The target is the cyanophage baseplate Pam3 plug gp18 domain-containing protein.

Target sequence: MIEIPLKGGAANAHQTFNIQLGDTYVDFTLNYVSYTDKPAWSMDISRDGAPLVNGAMLEPGCDVIQSYGAGIGKLIFIGAEVTLDNLGTDNHLVWVSE

Starting minibinder sequence: SQEFKKEAARIMLSLAKKADEMSAEEIQAEFIRRARKAGEKSPSGMRRAERISRQLKRRAKEEGVKSSEEMLILMARTVAQN

Here is the predicted structure of the unmutated complex.
């Protein structure tokens, strides 16, 4: 299992990074969503420019990519509900293979 | 409160990093021990830790949890629901 390093705060309200998940290199894009009634972070994942996940919301207690059939394993979000500032400190995204 | 869930997440992350060295039973036992300690800070925290402990033990048996990975996923779900 691998933790996906996420950063909160206004300076990171749009953040991108590449990470290796098992044998696969994927690109993450996280965006803070300000047009909702409550704090939200959305996540996009692509591989070699091909989208695998678009607009997955980071909510605790589930595999946040279950419905997308992306074939890259599971991404379990644990901890406190998101705010702009608390991403990656009061909550964690954990990758689980296959 | 979110304070208990933040500590529970830190515990779960710590156990995830050791998952290759621990059985599902060892992960469950260690999580329950540390969650109870975190809950001791308030009466509501104690009640939440005990509720989570009971649900985790029951659900692990009902779902036939065998692996450390399965146990960690169950813990995350159980904490989120409480």
């Amino acid at each position: 299992m691998i933790e996906i390093p996420l950063k909160g705060g206004a300076a990171n309200a749009h953040q991108t990074f590449n990470i290796q998940l098992g044998d696969t290199y994927v690109d993450f894009t996280l965006n803070y969503v300000s047009y909702t009634d409550k704090p939200a972070w959305s996540m996009d994942i692509s591989r070699d420019g091909a989208p695998l996940v678009n607009g997955a919301m980071l909510e605790p207690g589930c595999d946040v990519i279950q419905s997308y059939g992306a074939g890259i394993g599971k991404l379990i979000f644990i901890g406190a509900e998101v705010t702009l500032d608390n991403l990656g400190t009061d909550n964690h995204l954990v990758w689980v293979s296959e | 409160s979110q304070e208990f869930k933040k500590e529970a997440a830190r515990i779960m992350l710590s156990l995830a990093k050791k998952a290759d060295e621990m059985s599902a039973e060892e992960i469950q036992a260690e999580f329950i021990r540390r969650a109870r300690k975190a809950g001791e800070k308030s009466p509501s925290g104690m009640r939440r830790a005990e509720r989570i402990s009971r649900q985790l033990k029951r659900r692990a048996k009902e779902e036939g949890v065998k692996s450390s990975e399965e146990m960690l996923i169950l813990m995350a779900r159980t904490v989120a629901q409480n």

All structures and binding effects described here are computed predictions, not measurements.

## Variant 1

The starting design is the first template, the best design so far on which changes are made. Changing its lysine 6 to tyrosine, alanine 9 to tyrosine, leucine 13 to asparagine and glutamate 69 to methionine gives a large predicted loss.

On helix 1 of the template, Lys6 forms a salt bridge with target Asp90, Ala9 rests on target Ile78, and Leu13 lies against target Glu3 and His92. On helix 4, Glu69 meets target Met1 and Val96. The variant cannot be placed reliably on the target, and no single change can be blamed.

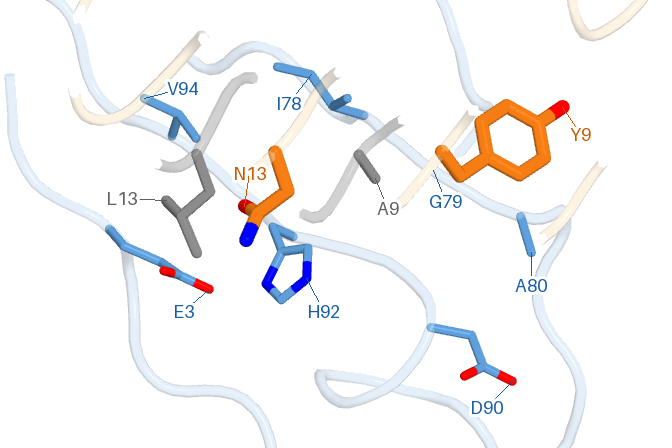
Leucine 13 to asparagine and alanine 9 to tyrosine, with old side chains gray, new ones orange, and target residues including Glu3, Ile78 and His92 blue. The close-ups each come from a single predicted structure, whose polar contacts are dashed; the text goes by what most predictions agree on, which may be fewer bonds.

## Variant 2

Alanine 9 to tryptophan, alone, scores far below the template. The alanine methyl group sits against Ile78 on a target strand, whereas the tryptophan variant has no dependable binding position. Helix 1 probably passes too close to the target here to admit a bulky ring.

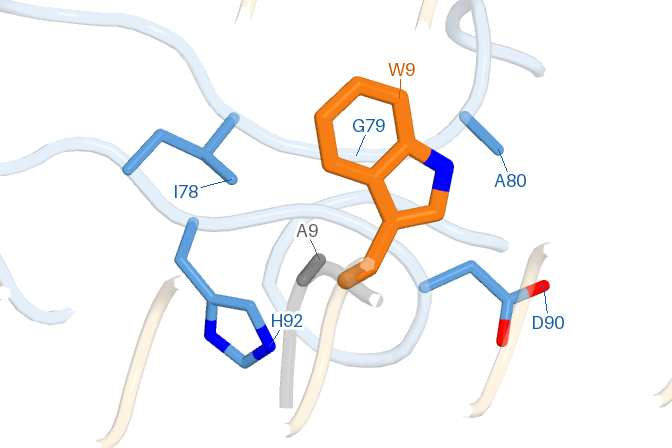
Alanine 9 to tryptophan, beside target Ile78, Gly79 and His92.

## Variant 3

With isoleucine 73 changed to glutamate, predicted affinity rises. Ile73, on helix 4, contacts target Ile76. Glutamate keeps that contact and also reaches target Lys74, forming a salt bridge. It likely suits this spot because its methylene groups can cover a nonpolar neighbor while its carboxylate pairs with a positive charge. This variant becomes the template.

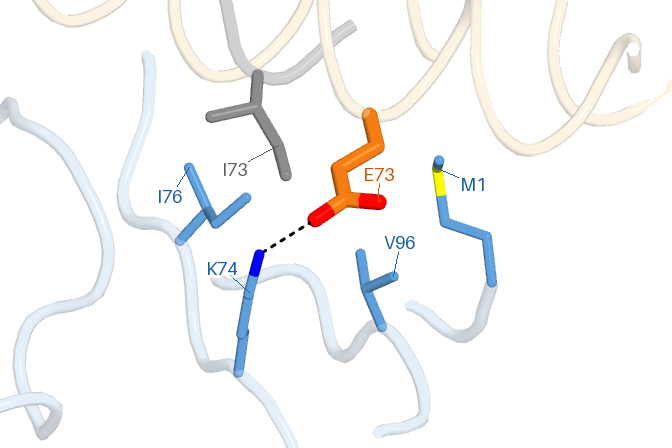
Isoleucine 73 to glutamate, with target Lys74 and Ile76.

## Variant 4

Lysine 6 to isoleucine, alanine 9 to lysine, methionine 12 to phenylalanine and arginine 77 to lysine together make a much poorer predicted binder. No trustworthy complex emerges. Isoleucine cannot keep the salt bridge to target Asp90, and binder positions 9 and 12, both against target Ile78, grow bulkier. Either effect could contribute. Binder Arg77 has no stable contact to lose.

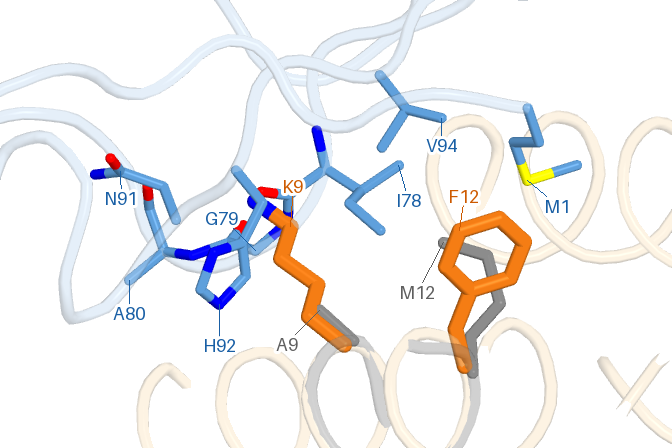
Alanine 9 to lysine and methionine 12 to phenylalanine, overlaid on the template's pose near target Ile78, His92 and Val94.

## Variant 5

The modelled interface deteriorates sharply on changing glutamate 69 to serine and alanine 76 to glutamine. Both helix 4 positions make only light contact in the template. Ser69 just grazes target Val96, while Gln76 settles against target Gly61, Ile76 and Ile78 and hydrogen bonds to the backbone of Phe77. Elsewhere, binder Gln2 loses its packing against target Ala80.

The contacts do not readily explain so large a loss. Adding contacts at one position need not make a better design.

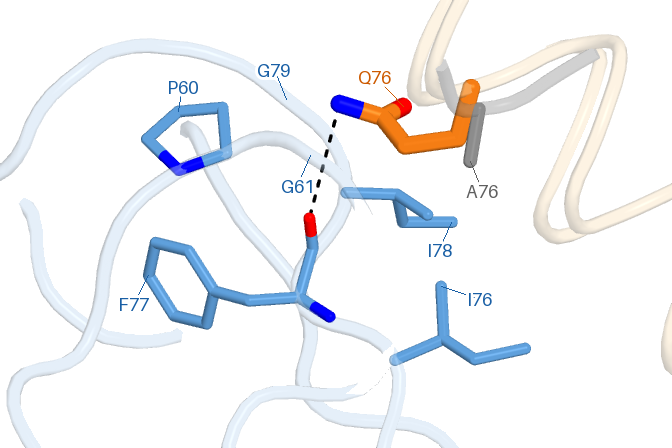
Alanine 76 to glutamine near target Gly61, Ile76, Phe77 and Ile78, with the old binder overlaid on the new pose.

## Variant 6

Arginine 34 to leucine scores above the template and is carried forward. Neither side chain at this helix 2 position keeps a contact with the target, so the interface offers no explanation. Leucine may help the binder's own helices pack, though that is conjecture.

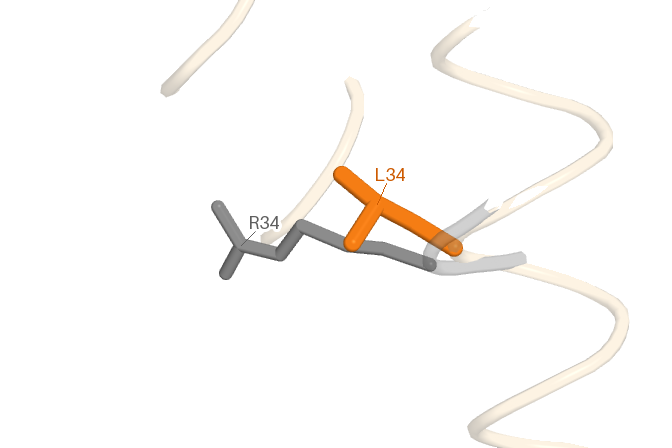
Arginine 34 to leucine, with no target residue near enough to draw.

## Variant 7

Predicted affinity falls steeply with leucine 13 to threonine and glutamate 73 to tryptophan. The binding position becomes uncertain. Tryptophan cannot form the salt bridge with target Lys74, and threonine, shorter and less favorable in a helix than leucine, may cover target His92 poorly. The two effects cannot be separated here.

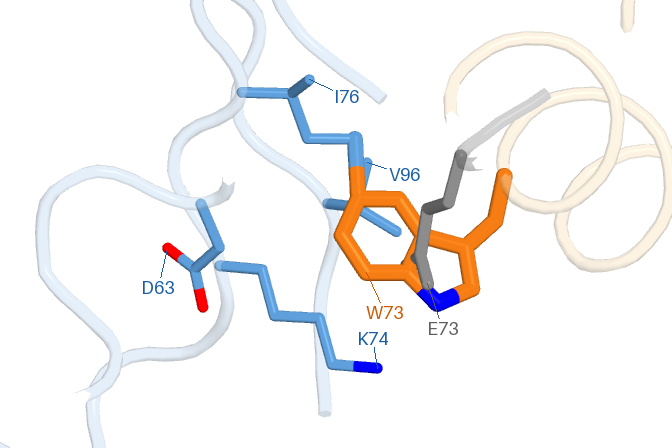
Glutamate 73 to tryptophan, with target Asp63, Lys74, Ile76 and Val96.

## Variant 8

Glutamine 2 to arginine, paired with alanine 80 to leucine, brings a large predicted loss. In the template, binder Gln2 lies against target Ala80 and Glu81 and hydrogen bonds to the latter's backbone. The binder's own Ala80, on helix 4, rests on target Pro60. The variant has no reliable placement, so a broken hydrogen bond and crowding at the Pro60 loop are only possibilities.

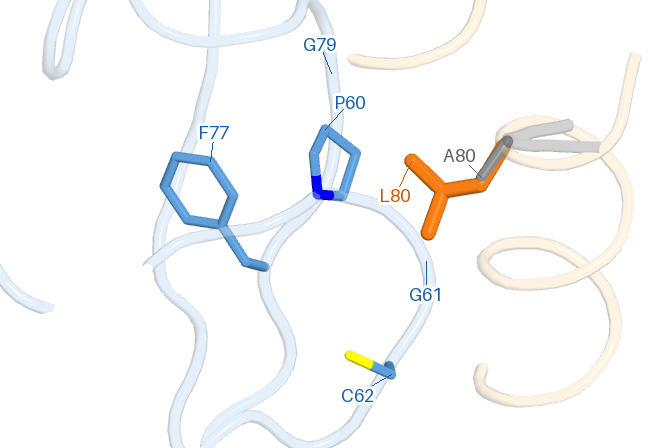
Alanine 80 to leucine, overlaid on the template's pose near target Pro60 and Gly61.

## Variant 9

Changing arginine 10 to glutamate yields a better predicted binder, which becomes the template. Arg10, on helix 1, has no lasting target contact, whereas Glu10 brushes target Thr89 and His92. Binder Ala76 also gains packing against target Gly61. Removing a positive charge may let the helices sit more favorably, but such light contacts at position 10 leave the reason uncertain.

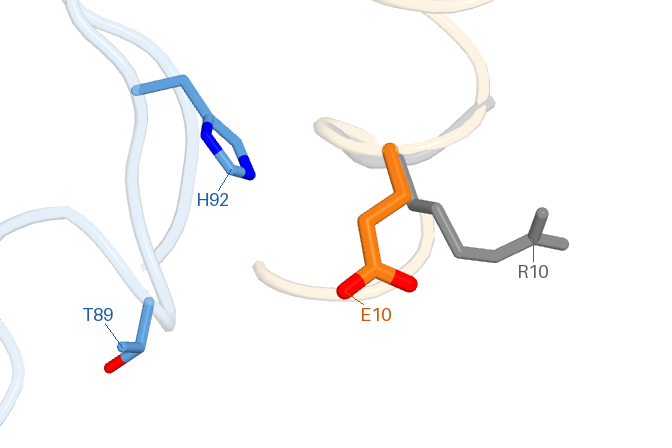
Arginine 10 to glutamate, with target Thr89 and His92.

## Variant 10

Leucine 13 to histidine scores far below the template. Leu13 lies across target Glu3 and His92, and with histidine there is no convincing bound arrangement. The site appears to prefer an aliphatic side chain to a polar one, even though its target neighbors are polar. The losses in the variants carrying asparagine or threonine here fit that reading.

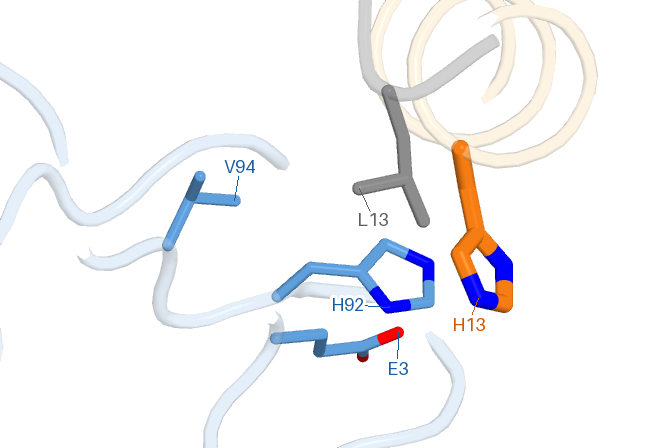
Leucine 13 to histidine, with target Glu3, His92 and Val94.

## Variant 11

Glutamine 28 to methionine and serine 68 to proline give a predicted gain, and both are kept. Neither position, on helices 2 and 4 respectively, holds a target contact before or after. An effect on the binder's own fold is plausible, but the contacts do not show the cause or which change matters.

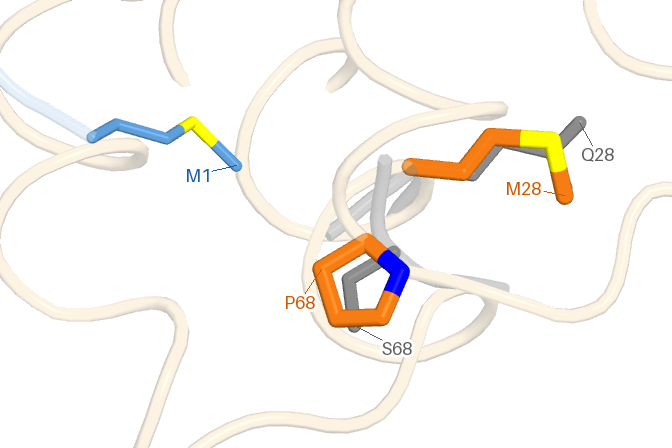
Serine 68 to proline and glutamine 28 to methionine, with target Met1.

## Variant 12

When lysine 6 changes to glutamate, predicted affinity falls. Glu6 still lies against target Asp90 and also meets target Ala80, while binder Glu10 gains packing against target His92. However, the salt bridge to Asp90 gives way to two negative charges close together, which probably outweighs the added packing.

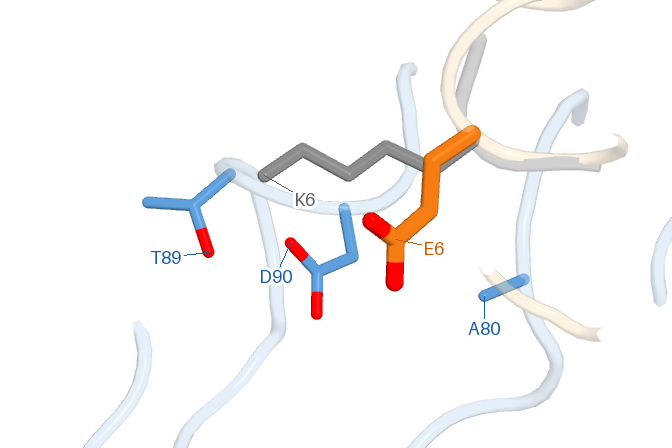
Lysine 6 to glutamate, with target Ala80, Thr89 and Asp90.

## Variant 13

This variant combines glutamine 2 to tyrosine, methionine 12 to tyrosine, alanine 16 to phenylalanine and alanine 80 to leucine, and it is a far poorer predicted binder. In the template, Gln2 meets target Ala80 and Glu81, Met12 meets target Ile78, Ala16 meets target Met1, and binder Ala80 skims target Pro60 and Gly61. Every replacement is larger, which suggests crowding, but the complex is too uncertain to locate a clash.

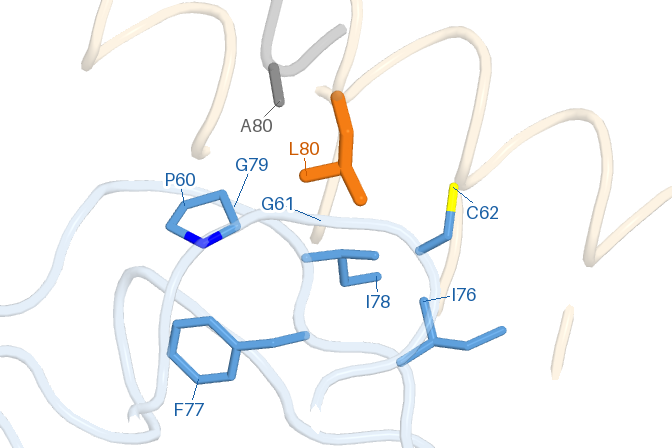
Alanine 80 to leucine, with target Pro60, Gly61 and Phe77.

## Variant 14

Lysine 6 to arginine, alanine 76 to glutamate, arginine 77 to alanine and alanine 80 to leucine together score far below the template. No dependable binding position is found. Arginine retains the positive charge that pairs with target Asp90, so suspicion falls more on the helix 4 changes, all facing target Gly61. Leu80 recurs from variants 8 and 13, but none of these isolates it.

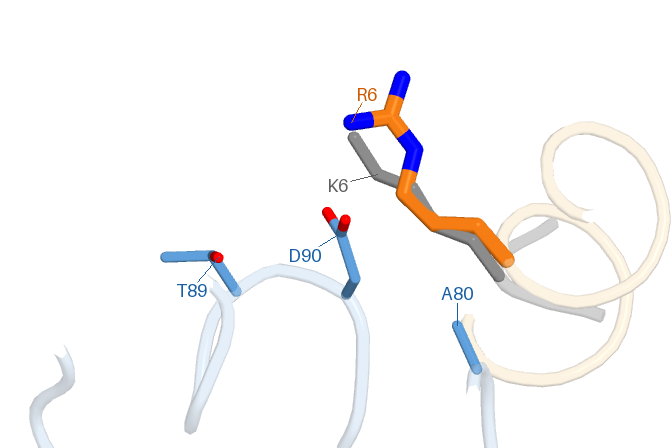
Lysine 6 to arginine, overlaid on the template's pose near target Ala80, Thr89 and Asp90.

## Variant 15

With glutamate 69 to arginine and leucine 72 to proline, the modelled interface deteriorates greatly. Binder Glu69 contacts target Met1 and Val96, and Arg69 holds neither. Pro72 keeps leucine's contact with target Met1, and binder Ala80 gains packing against target Gly61. Proline within a helix removes a backbone hydrogen bond, so strain in helix 4 may add to the cost of the lost contacts.

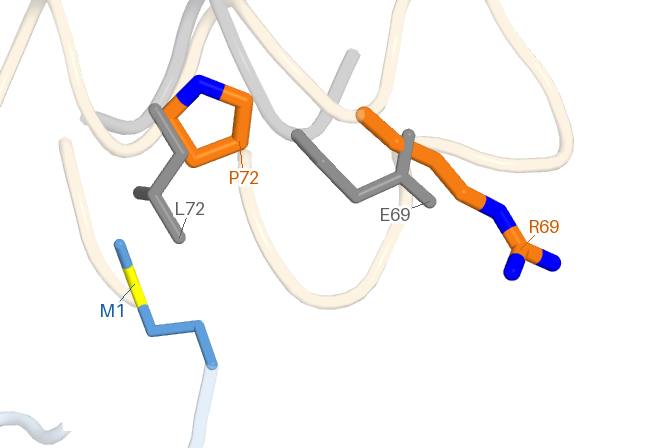
Leucine 72 to proline and glutamate 69 to arginine near target Met1, with the old binder overlaid on the new pose.

## Variant 16

The changes are lysine 6 to histidine, glutamate 7 to aspartate, alanine 19 to leucine and methionine 46 to arginine. The modelled interface improves, and all four enter the template.

His6 replaces the salt bridge with hydrogen bonds to target Asp90 and the backbone of Thr89. Binder position 19 trades a light touch on target Met1 for one on Val96, while positions 7 and 46 have no regular contact. Binder Gln2 releases target Ala80 and Glu81, but binder Lys5, Lys17 and Ala76 gain packing against target Ala80, Met1 and Ile78, respectively. No one change can take the credit, though the salt bridge to Asp90 appears replaceable.

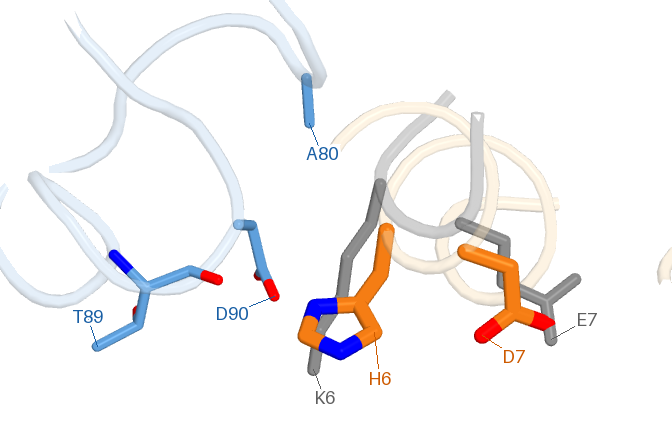
Lysine 6 to histidine and glutamate 7 to aspartate, with target Ala80, Thr89 and Asp90.

## Variant 17

Alanine 9 to leucine, glutamate 10 to asparagine, alanine 16 to serine and arginine 77 to glutamine produce a large predicted loss. Leu9 lies against target His92, but Asn10 loses glutamate's hydrogen bond to that residue. Ser16 and Gln77 keep only faint contact with target Met1 and Gly61, respectively.

The binder shifts, its His6 loses its hydrogen bonds, and its Lys5 leaves target Ala80. Bulk at position 9 may displace helix 1, in keeping with variant 2.

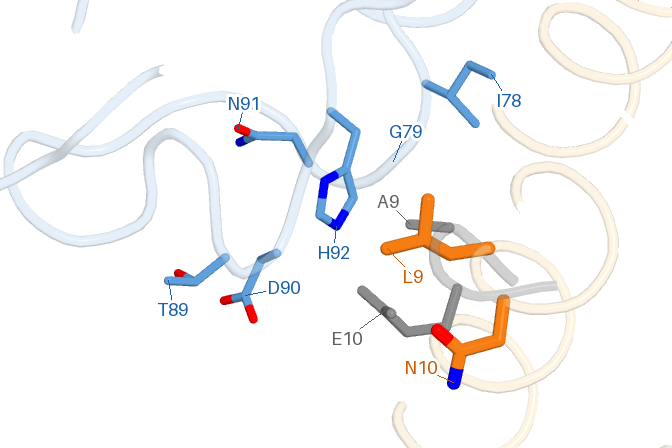
Alanine 9 to leucine and glutamate 10 to asparagine, with target Ile78, Thr89, Asp90 and His92.

## The resulting design

Variant 16 is the best overall, scoring far above the starting design with a confidently predicted interface. It carries His6, Asp7, Glu10, Leu19, Met28, Leu34, Arg46, Pro68 and Glu73.

Final sequence: SQEFKHDAAEIMLSLAKKLDEMSAEEIMAEFIRLARKAGEKSPSGRRRAERISRQLKRRAKEEGVKSPEEMLELMARTVAQN

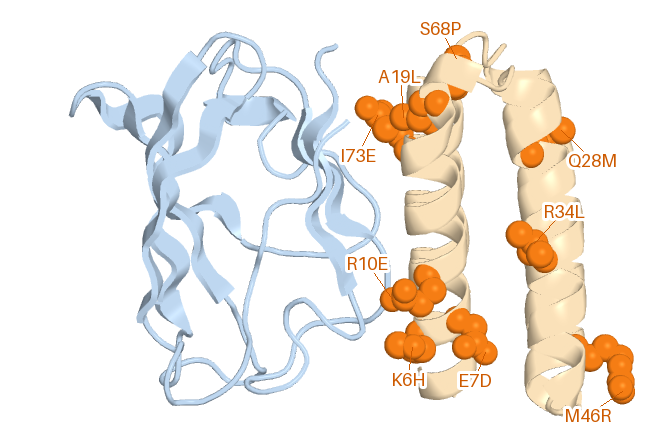
The final complex, with the target pale blue, the binder pale orange, and side chains that differ from the start as orange spheres.

The predictions favor an interface carried by binder helices 1 and 4. On helix 1, single changes support a small Ala9 near target Ile78, an aliphatic Leu13 against target Glu3 and His92, and Glu10, which ends up hydrogen bonded to His92. Position 6 does best with a hydrogen bond donor for target Asp90, such as histidine or lysine.

On helix 4, the clearest preference is Glu73, which pairs with target Lys74 while covering Ile76. Evidence from combined changes is weaker, but it favors keeping binder Ala76 and Ala80 small beside the target's Pro60 and Gly61 loop. It also supports retaining binder Met12, Ala16, Glu69, Leu72 and Arg77 against target Ile78, Met1, Val96, Ile76 and Gly61, respectively.

The predictions disfavor bulk at binder position 9, polar side chains at 13 and a negative charge at 6. More tentatively, they argue against proline at 72 and larger side chains at 76 and 80.